# Shaping a nanobody against a bacterial EthD domain protein

The starting design was a nanobody (VHH) modelled against a helix and the neighbouring strands of a bacterial EthD domain-containing protein. All structures and effects on binding described here were computed, not measured.

Target sequence: MIKISFLYPHSKGGKFDMDYYLQRHMPRAIALFGAHPGYRGVAVERGLGAGAPGSDPAFTVMCHFLFESVPDFVAAAKAAGNELQLDIPNYTDAVPVVQISEVLTIG

Starting nanobody: QLQLVESGGGLVQAGGSMRLSCAASGSIDFLVQGWHRQAPGKQRELVAAIWGGDTLYDDSVKGRFTISRDNTKNTVYLQMNSLKVEDTAVYYCARWGERSGLYKAYWGQGTQVTVSS

Modelled complex:
């Protein structure tokens, strides 16, 4: 099981249209990636803060896809990734940080 | 328990039409609903999906197939027109909904569509 995280950095004065993201972007992403037999799920998270009390979050939004393997994700992204990348300016001016992780425990 | 119940498959001549239905039971709110198909020896592929006021179609079915839903019946439909032999496949209802913080896929058992020449 692998996790692919799209982390949208918080910035002062940065824009993130949560309604577009949740109602337009993420359903399209789910429809495209969810078609792949290796898809296992996705979580979307809004940043509430950093470790220091009252501080801004490091990331305004985080999106975590779960796939069986890296080849499964690469195949899904090859089919869908350009369309989803072109949609980013419709909801944010942030450049997402992308990380691929192995899931070592499932809670 | 969540159940996805598909109906409407069968045999049809090329150029014909067929309508598939998928009713859901249970209390999960689905964000995305759709249809996939798997031809013999091929991978399962997206046919159509619907969410909110938006739709997505595979290029091979654009203009011939129409996805729709009736939220009062918790049912999604696939209207298939101008059917081709290449449309022969097992068609699966697919729905994506939140469970335990994840948007997971839920699949029907599939219905066979056979298009004869």
């Amino acid at each position: 099981m692998i996790k692919i995280s799209f982390l949208y950095p918080h910035s002062k004065g940065g824009k993130f249209d949560m309604d577009y993201y949740l109602q337009r972007h993420m359903p399209r992403a789910i429809a495209l990636f969810g078609a792949h037999p290796g898809y296992r799920g996705v979580a979307v998270e809004r940043g509430l803060g950093a470790g220091a009390p009252g501080s801004d979050p490091a990331f305004t939004v985080m999106c975590h896809f779960l796939f069986e393997s890296v080849p499964d994700f690469v195949a899904a992204a090859k089919a869908a990734g350009n369309e989803l990348q072109l949609d980013i300016p419709n909801y944010t001016d942030a450049v997402p940080v992308v990380q691929i992780s192995e899931v070592l425990t499932i809670g | 328990q969540l159940q996805l119940v598909e109906s409407g498959g069968g045999l049809v001549q090329a150029g014909g039409s067929m309508r598939l239905s998928c009713a859901a039971s249970g209390s999960i709110d689905f964000l995305v609903q759709g249809w996939h198909r798997q031809a013999p020896g091929k991978q399962r592929e997206l046919v159509a999906a619907i969410w909110g006021g938006d739709t997505l179609y595979d290029d091979s079915v654009k203009g011939r197939f129409t996805i729709s839903r009736d939220n009062t019946k918790n049912t999604v439909y696939l209207q298939m027109n101008s059917l081709k032999v290449e449309d022969t496949a097992v068609y699966y209802c697919a729905r994506w909904g939140e469970r335990s913080g994840l948007y997971k896929a839920y699949w029907g058992q599939g219905t066979q569509v056979t298009v004869s020449s």

Residues are numbered sequentially along each chain, not by an antibody scheme. The binder's CDR1 (Leu31, Val32), CDR2 (Trp51, Asp54, Leu56) and framework His36 lay along the target's helical stretch from Arg24 to Ala35. In CDR3, Trp96 sat near the end of that helix, while Leu102 and Tyr103 reached the target's strands.

## 1. W51I

The binder's Trp51, in CDR2, rested against target Pro27, Arg28 and Ala31. Computationally, the isoleucine mutant bound far less favorably than the starting design, which remained the running best. No reliable pose emerged, probably because isoleucine could not cover the helix as the broad indole ring had.

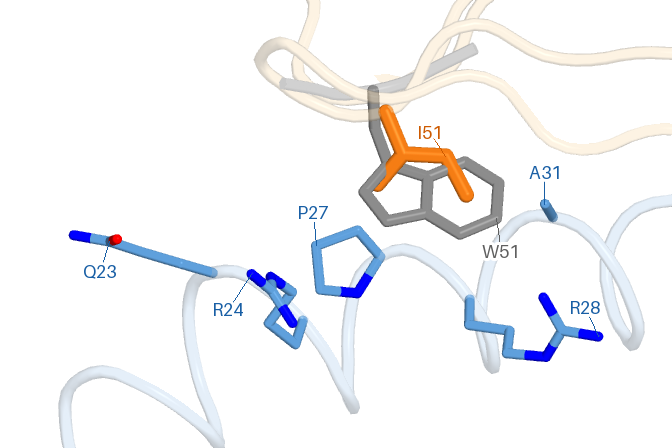
W51I near target Pro27, Arg28 and Ala31, with the old side chain gray, the new one orange and target residues blue. Throughout, dashed lines are the polar contacts of just the one model drawn; the text counts only contacts that most of the models share.

## 2. L56Y

This swap put tyrosine in place of CDR2 Leu56, which touched target Leu32. Introducing it was predicted to lower binding sharply. The mutant could not be placed with confidence, so the cause was uncertain, though a larger ring may have suited this leucine-to-leucine contact poorly.

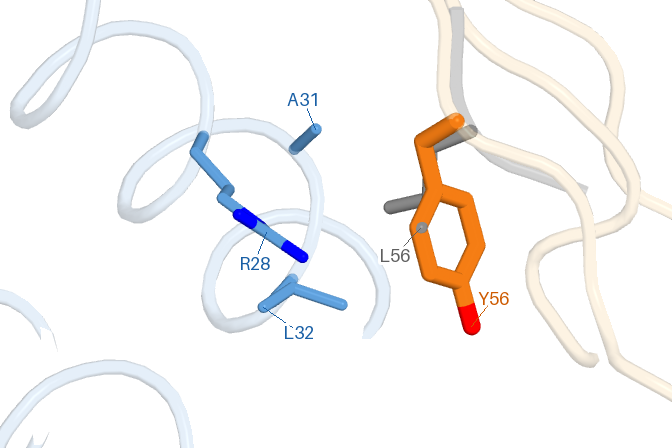
L56Y beside target Arg28, Ala31 and Leu32.

## 3. A105G

Ala105, in the binder's CDR3, only grazed target Tyr39. The model suggested that glycine left affinity higher than before, and A105G was carried forward. Gly105 also just brushed Tyr39, so the contacts did not explain the gain. Extra backbone freedom may have helped the loop settle.

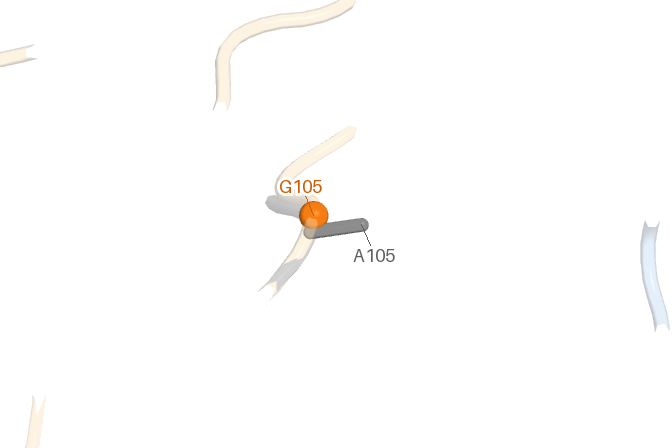
A105G, with no target residue near enough to draw.

## 4. G53R+W96Y

CDR2 Gly53 had no lasting target contact, while CDR3 Trp96 lay against target Ile30 and Gly34. The double mutant gained predicted affinity, and both swaps joined the running best.

Arg53 made no steady contact either. Tyr96 kept the old packing, also touched target Tyr39, and hydrogen-bonded to the backbone of Gly34. Helix ends often expose backbone groups that a hydroxyl can satisfy, which offers a plausible explanation, but neither swap was tested alone.

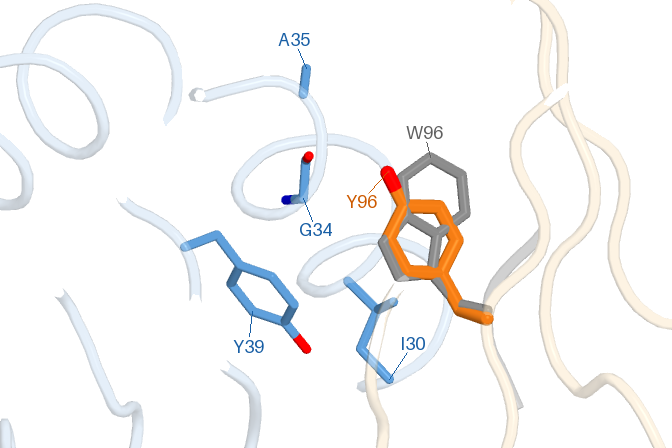
W96Y among target Ile30, Gly34, Ala35 and Tyr39.

## 5. L31I+V32I

In CDR1, Leu31 touched target Pro27, and Val32 touched target Pro27, Ile30 and Ala31. Changing both to isoleucine weakened modelled binding.

Ile31 lost steady contact, and Ile32 no longer reached Ala31. Elsewhere, binder Leu46 met target Ala31, and binder Arg44 and Trp51 hydrogen-bonded to the target backbone at Ala35 and Gln23, respectively. The binder seemed to have shifted, making new contacts without a better fit.

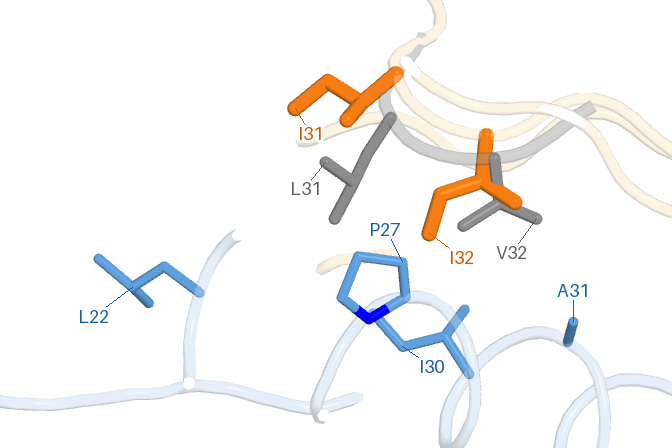
L31I+V32I near target Pro27, Ile30 and Ala31.

## 6. Q33S

CDR1 Gln33 had no persistent partner on the target. On the prediction, I'd call Q33S a winner for binding, and it was kept. Ser33 had no partner either, but binder Trp51 regained a contact with target Ala31 that had lapsed since the start. The smaller side chain may have acted indirectly, giving its neighbours room.

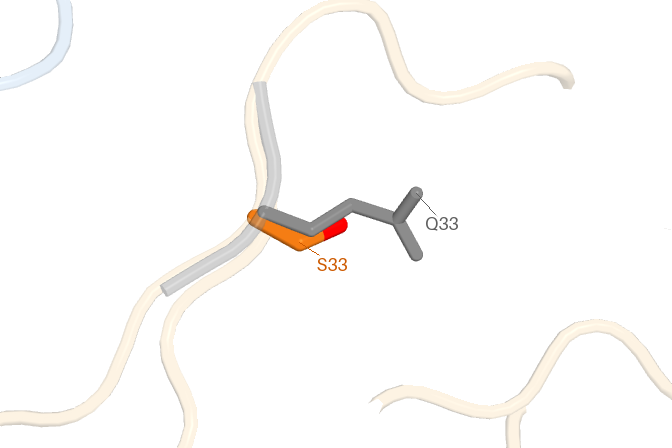
Q33S, with no target residue within drawing distance.

## 7. Y96I

The binder's Tyr96 packed against target Ile30, Gly34 and Tyr39 and hydrogen-bonded to the Gly34 backbone. In the computation, the isoleucine mutant bound much less favorably than the running best. It had no dependable pose, suggesting that a hydrophobic side chain without the ring or hydroxyl was insufficient.

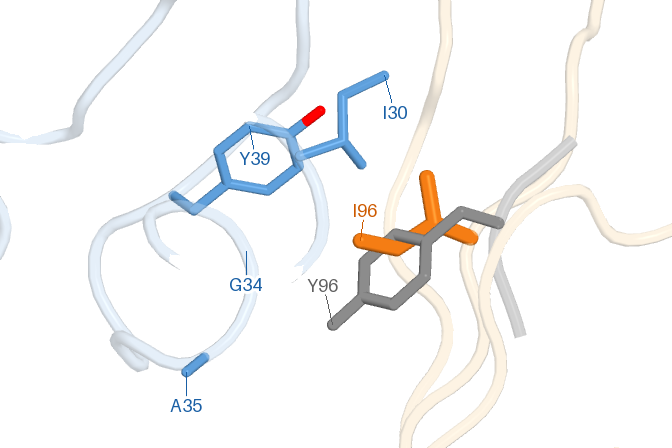
Y96I beside target Ile30, Gly34 and Tyr39.

## 8. W51Y+G105Y

Binder Trp51 covered target Pro27, Arg28 and Ala31, and binder Gly105 skimmed target Tyr39. Introducing tyrosine at both was predicted to lower binding greatly. No convincing complex formed. The smaller ring at 51, the added bulk at 105, or both could have been responsible.

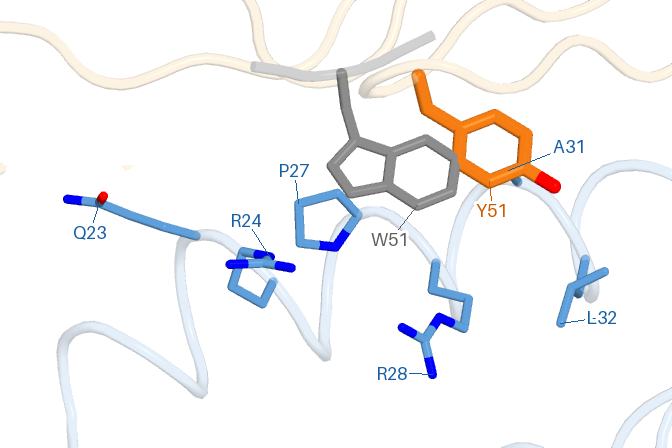
W51Y near target Pro27, Arg28, Ala31 and Leu32.

## 9. D54R+Y103W

CDR2 Asp54 formed a salt bridge with target Arg24. CDR3 Tyr103 touched target Ile30 and made backbone hydrogen bonds to Tyr39 and Val42. The model put the double mutant's affinity far lower than before.

Trp103 kept those bonds and added packing against target Met26 and Val42, but Arg54 brought a positive charge next to Arg24. Target Ala31 lost binder Val32 and Trp51 and met Leu46 instead. Charge repulsion was a likely contributor, although the pair could not isolate it.

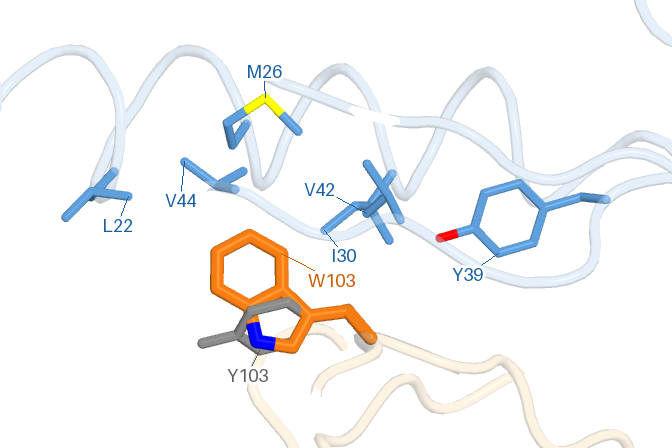
Y103W among target Met26, Ile30, Tyr39 and Val42.

## 10. L102V

CDR3 Leu102 sat on the target's strands at Val42, Ala43 and Leu66. The valine mutant lost much of its predicted affinity and had no trustworthy pose. Valine is shorter and branches nearer the backbone, so it may have failed to reach this hydrophobic patch.

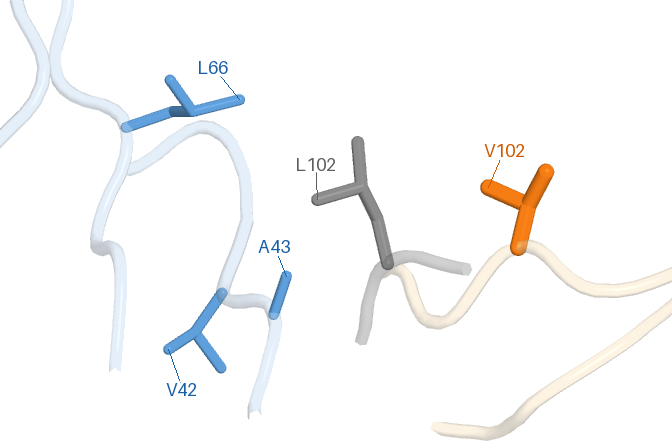
L102V laid onto the earlier design's pose, beside target Val42, Ala43 and Leu66.

## 11. V32Q

The binder's Val32 nestled among target Pro27, Ile30 and Ala31. Swapping it for glutamine severely weakened computed binding. The mutant's placement was unresolved, plausibly because a longer, polar side chain fitted poorly on this small nonpolar surface.

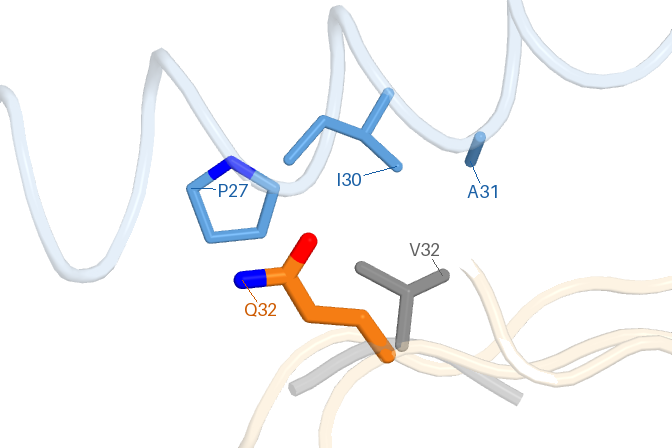
V32Q laid onto the earlier design's pose, beside target Pro27, Ile30 and Ala31.

## 12. Y96V+Y103G

Both CDR3 tyrosines touched target Ile30, with Tyr96 hydrogen-bonded to Gly34 and the Tyr103 backbone to Tyr39 and Val42. Going by the model, I'd call this pair a heavy loser for binding. No credible pose remained. Removing both rings probably stripped the packing around Ile30, and glycine may also have loosened the backbone pairing.

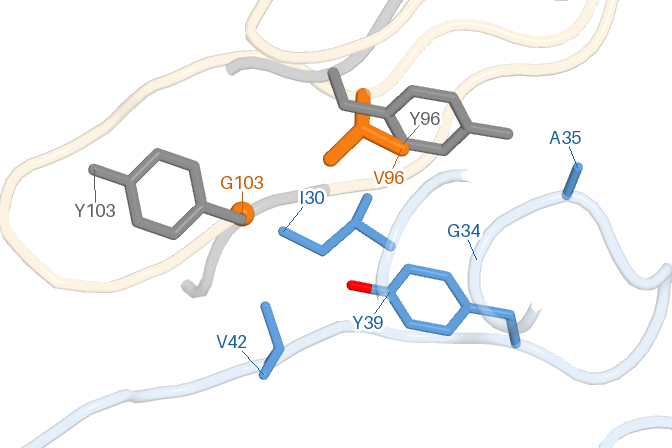
Y96V+Y103G near target Ile30, Gly34, Tyr39 and Val42.

## 13. L31E+Y103F

Binder Leu31 leaned on target Pro27, and binder Tyr103 on target Ile30. Computationally, the mutant carrying both swaps bound less favorably than the running best.

Phe103 preserved the backbone bonds and packed against target Ile30 and Val42, whereas Glu31 made no steady contact. Losing the nonpolar contact with Pro27 seemed the likelier cost, though the missing hydroxyl could also have mattered.

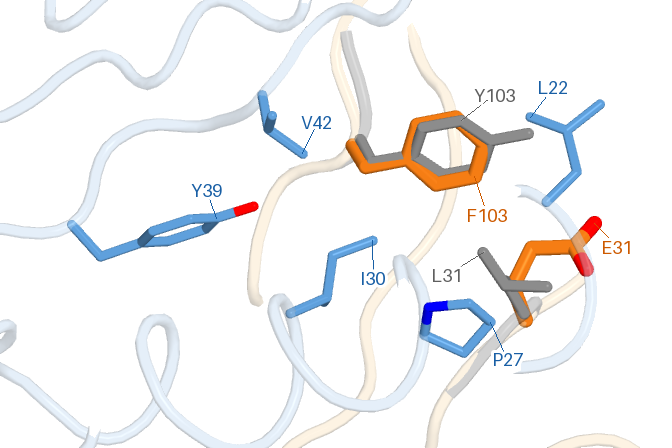
L31E+Y103F near target Pro27, Ile30, Tyr39 and Val42.

## 14. D54L

Here leucine replaced the binder's Asp54, the salt-bridge partner of target Arg24. The swap was predicted to lower binding steeply. Leu54 still touched Arg24, while binder Trp51 traded its contact with target Ala31 for a hydrogen bond to the Gln23 backbone. Packing apparently could not replace the charge pair.

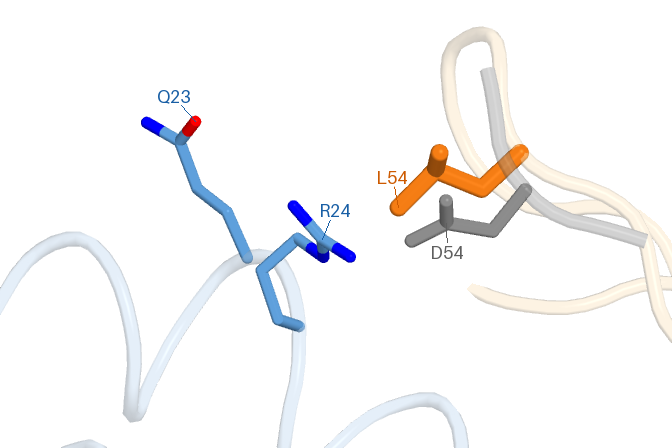
D54L beside target Gln23 and Arg24.

## 15. Y96Q

The binder's Tyr96 offered both packing and a hydrogen bond around target Gly34. The model suggested that glutamine left affinity much lower than before, and it found no secure pose. An amide can hydrogen-bond, but it presumably lacked the reach and flat surface of tyrosine.

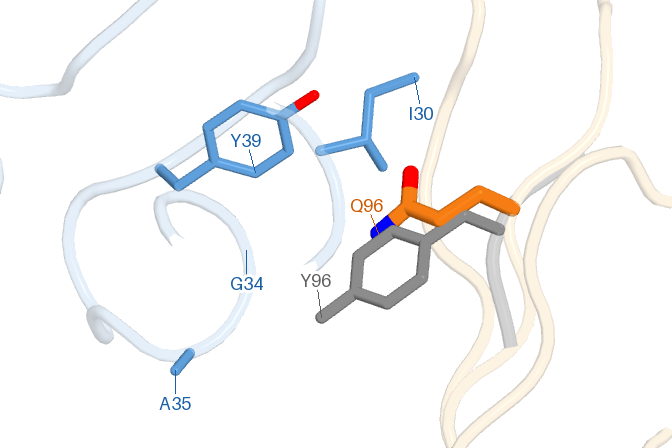
Y96Q near target Ile30, Gly34 and Tyr39.

## 16. Y96H

This swap put a smaller ring at binder Tyr96, which spanned target Ile30, Gly34 and Tyr39. The mutant suffered a large loss of predicted affinity. His96 touched only Ile30 and lacked the bond to Gly34, although binder Leu102 picked up target Gly41. Histidine was probably too short to span the site.

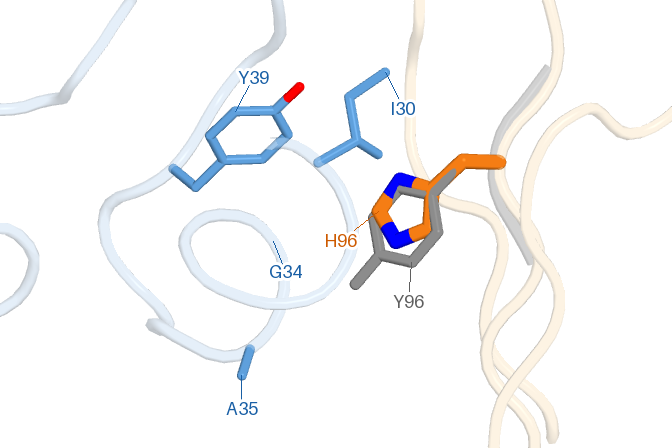
Y96H among target Ile30, Gly34, Ala35 and Tyr39.

## 17. D54N

Asparagine kept the shape of binder Asp54 but removed the charge that paired with target Arg24. D54N weakened predicted binding.

Asn54 hydrogen-bonded to Arg24, binder Trp51 again exchanged target Ala31 for the Gln23 backbone, and binder Tyr103 gained packing against target Val42. A neutral hydrogen bond seemed only a partial substitute for the salt bridge.

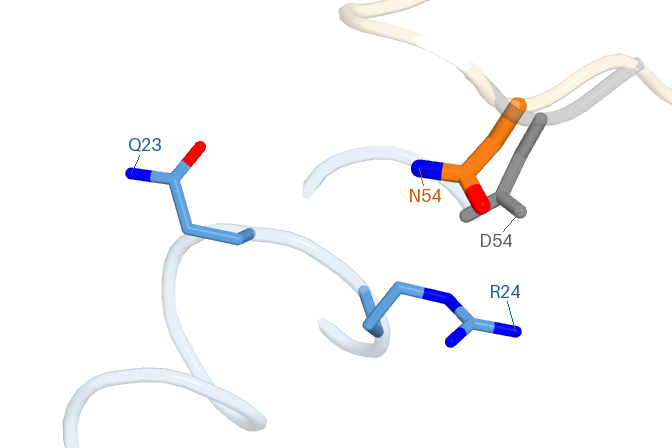
D54N beside target Gln23 and Arg24.

## 18. D54W

This mutant placed tryptophan where binder Asp54 had paired with target Arg24. As modelled, I'd call it a loser for binding. Trp54 lay against Arg24, and binder Trp51 made the same exchange of partners. The loss was smaller than with leucine, perhaps because an aromatic ring can interact favorably with arginine's positive charge.

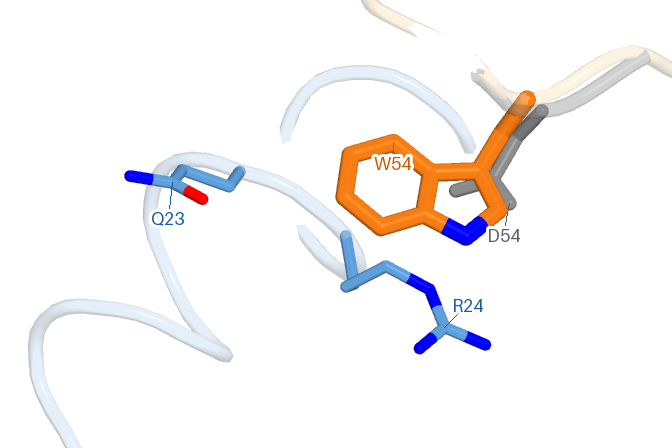
D54W beside target Gln23 and Arg24.

## The final design and what the target favors

The overall best design carried Q33S+G53R+W96Y+A105G. It was predicted to bind far better than the start, with a confidently modelled interface.

Final nanobody: QLQLVESGGGLVQAGGSMRLSCAASGSIDFLVSGWHRQAPGKQRELVAAIWGRDTLYDDSVKGRFTISRDNTKNTVYLQMNSLKVEDTAVYYCARYGERSGLYKGYWGQGTQVTVSS

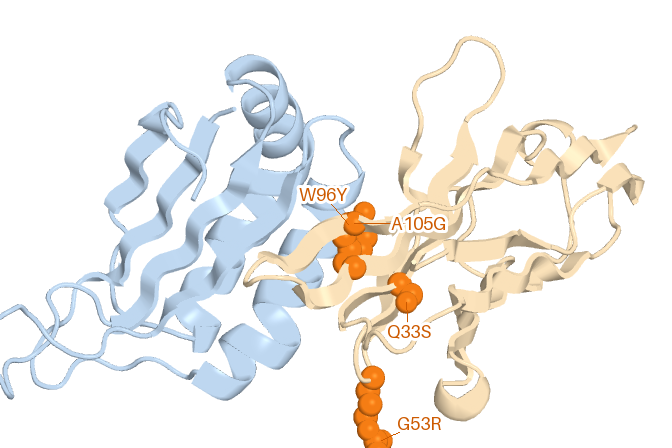
The final complex, with the target pale blue, the binder pale orange and the side chains that differ from the start as orange spheres.

Along the target helix, the predictions favored a broad aromatic at binder position 51 and nonpolar residues of particular shapes around it: Leu31, Val32 and Leu56. Opposite target Arg24, they favored the negative charge of Asp54. In CDR3, they favored Tyr96 for packing and hydrogen bonding at the helix end, Leu102 for reaching the hydrophobic strand patch, and Tyr103 with its backbone paired to target Val42. Positions 31 and 103 were changed only alongside other swaps, so their preferences were less certain.

At the margins, small residues at binder positions 33 and 105 improved predicted binding with little or no direct contact. The predictions argued against shrinking Trp51 or Leu102, putting a smaller side chain than tyrosine at 96, enlarging Leu56, making Val32 polar, or giving up the negative charge at 54.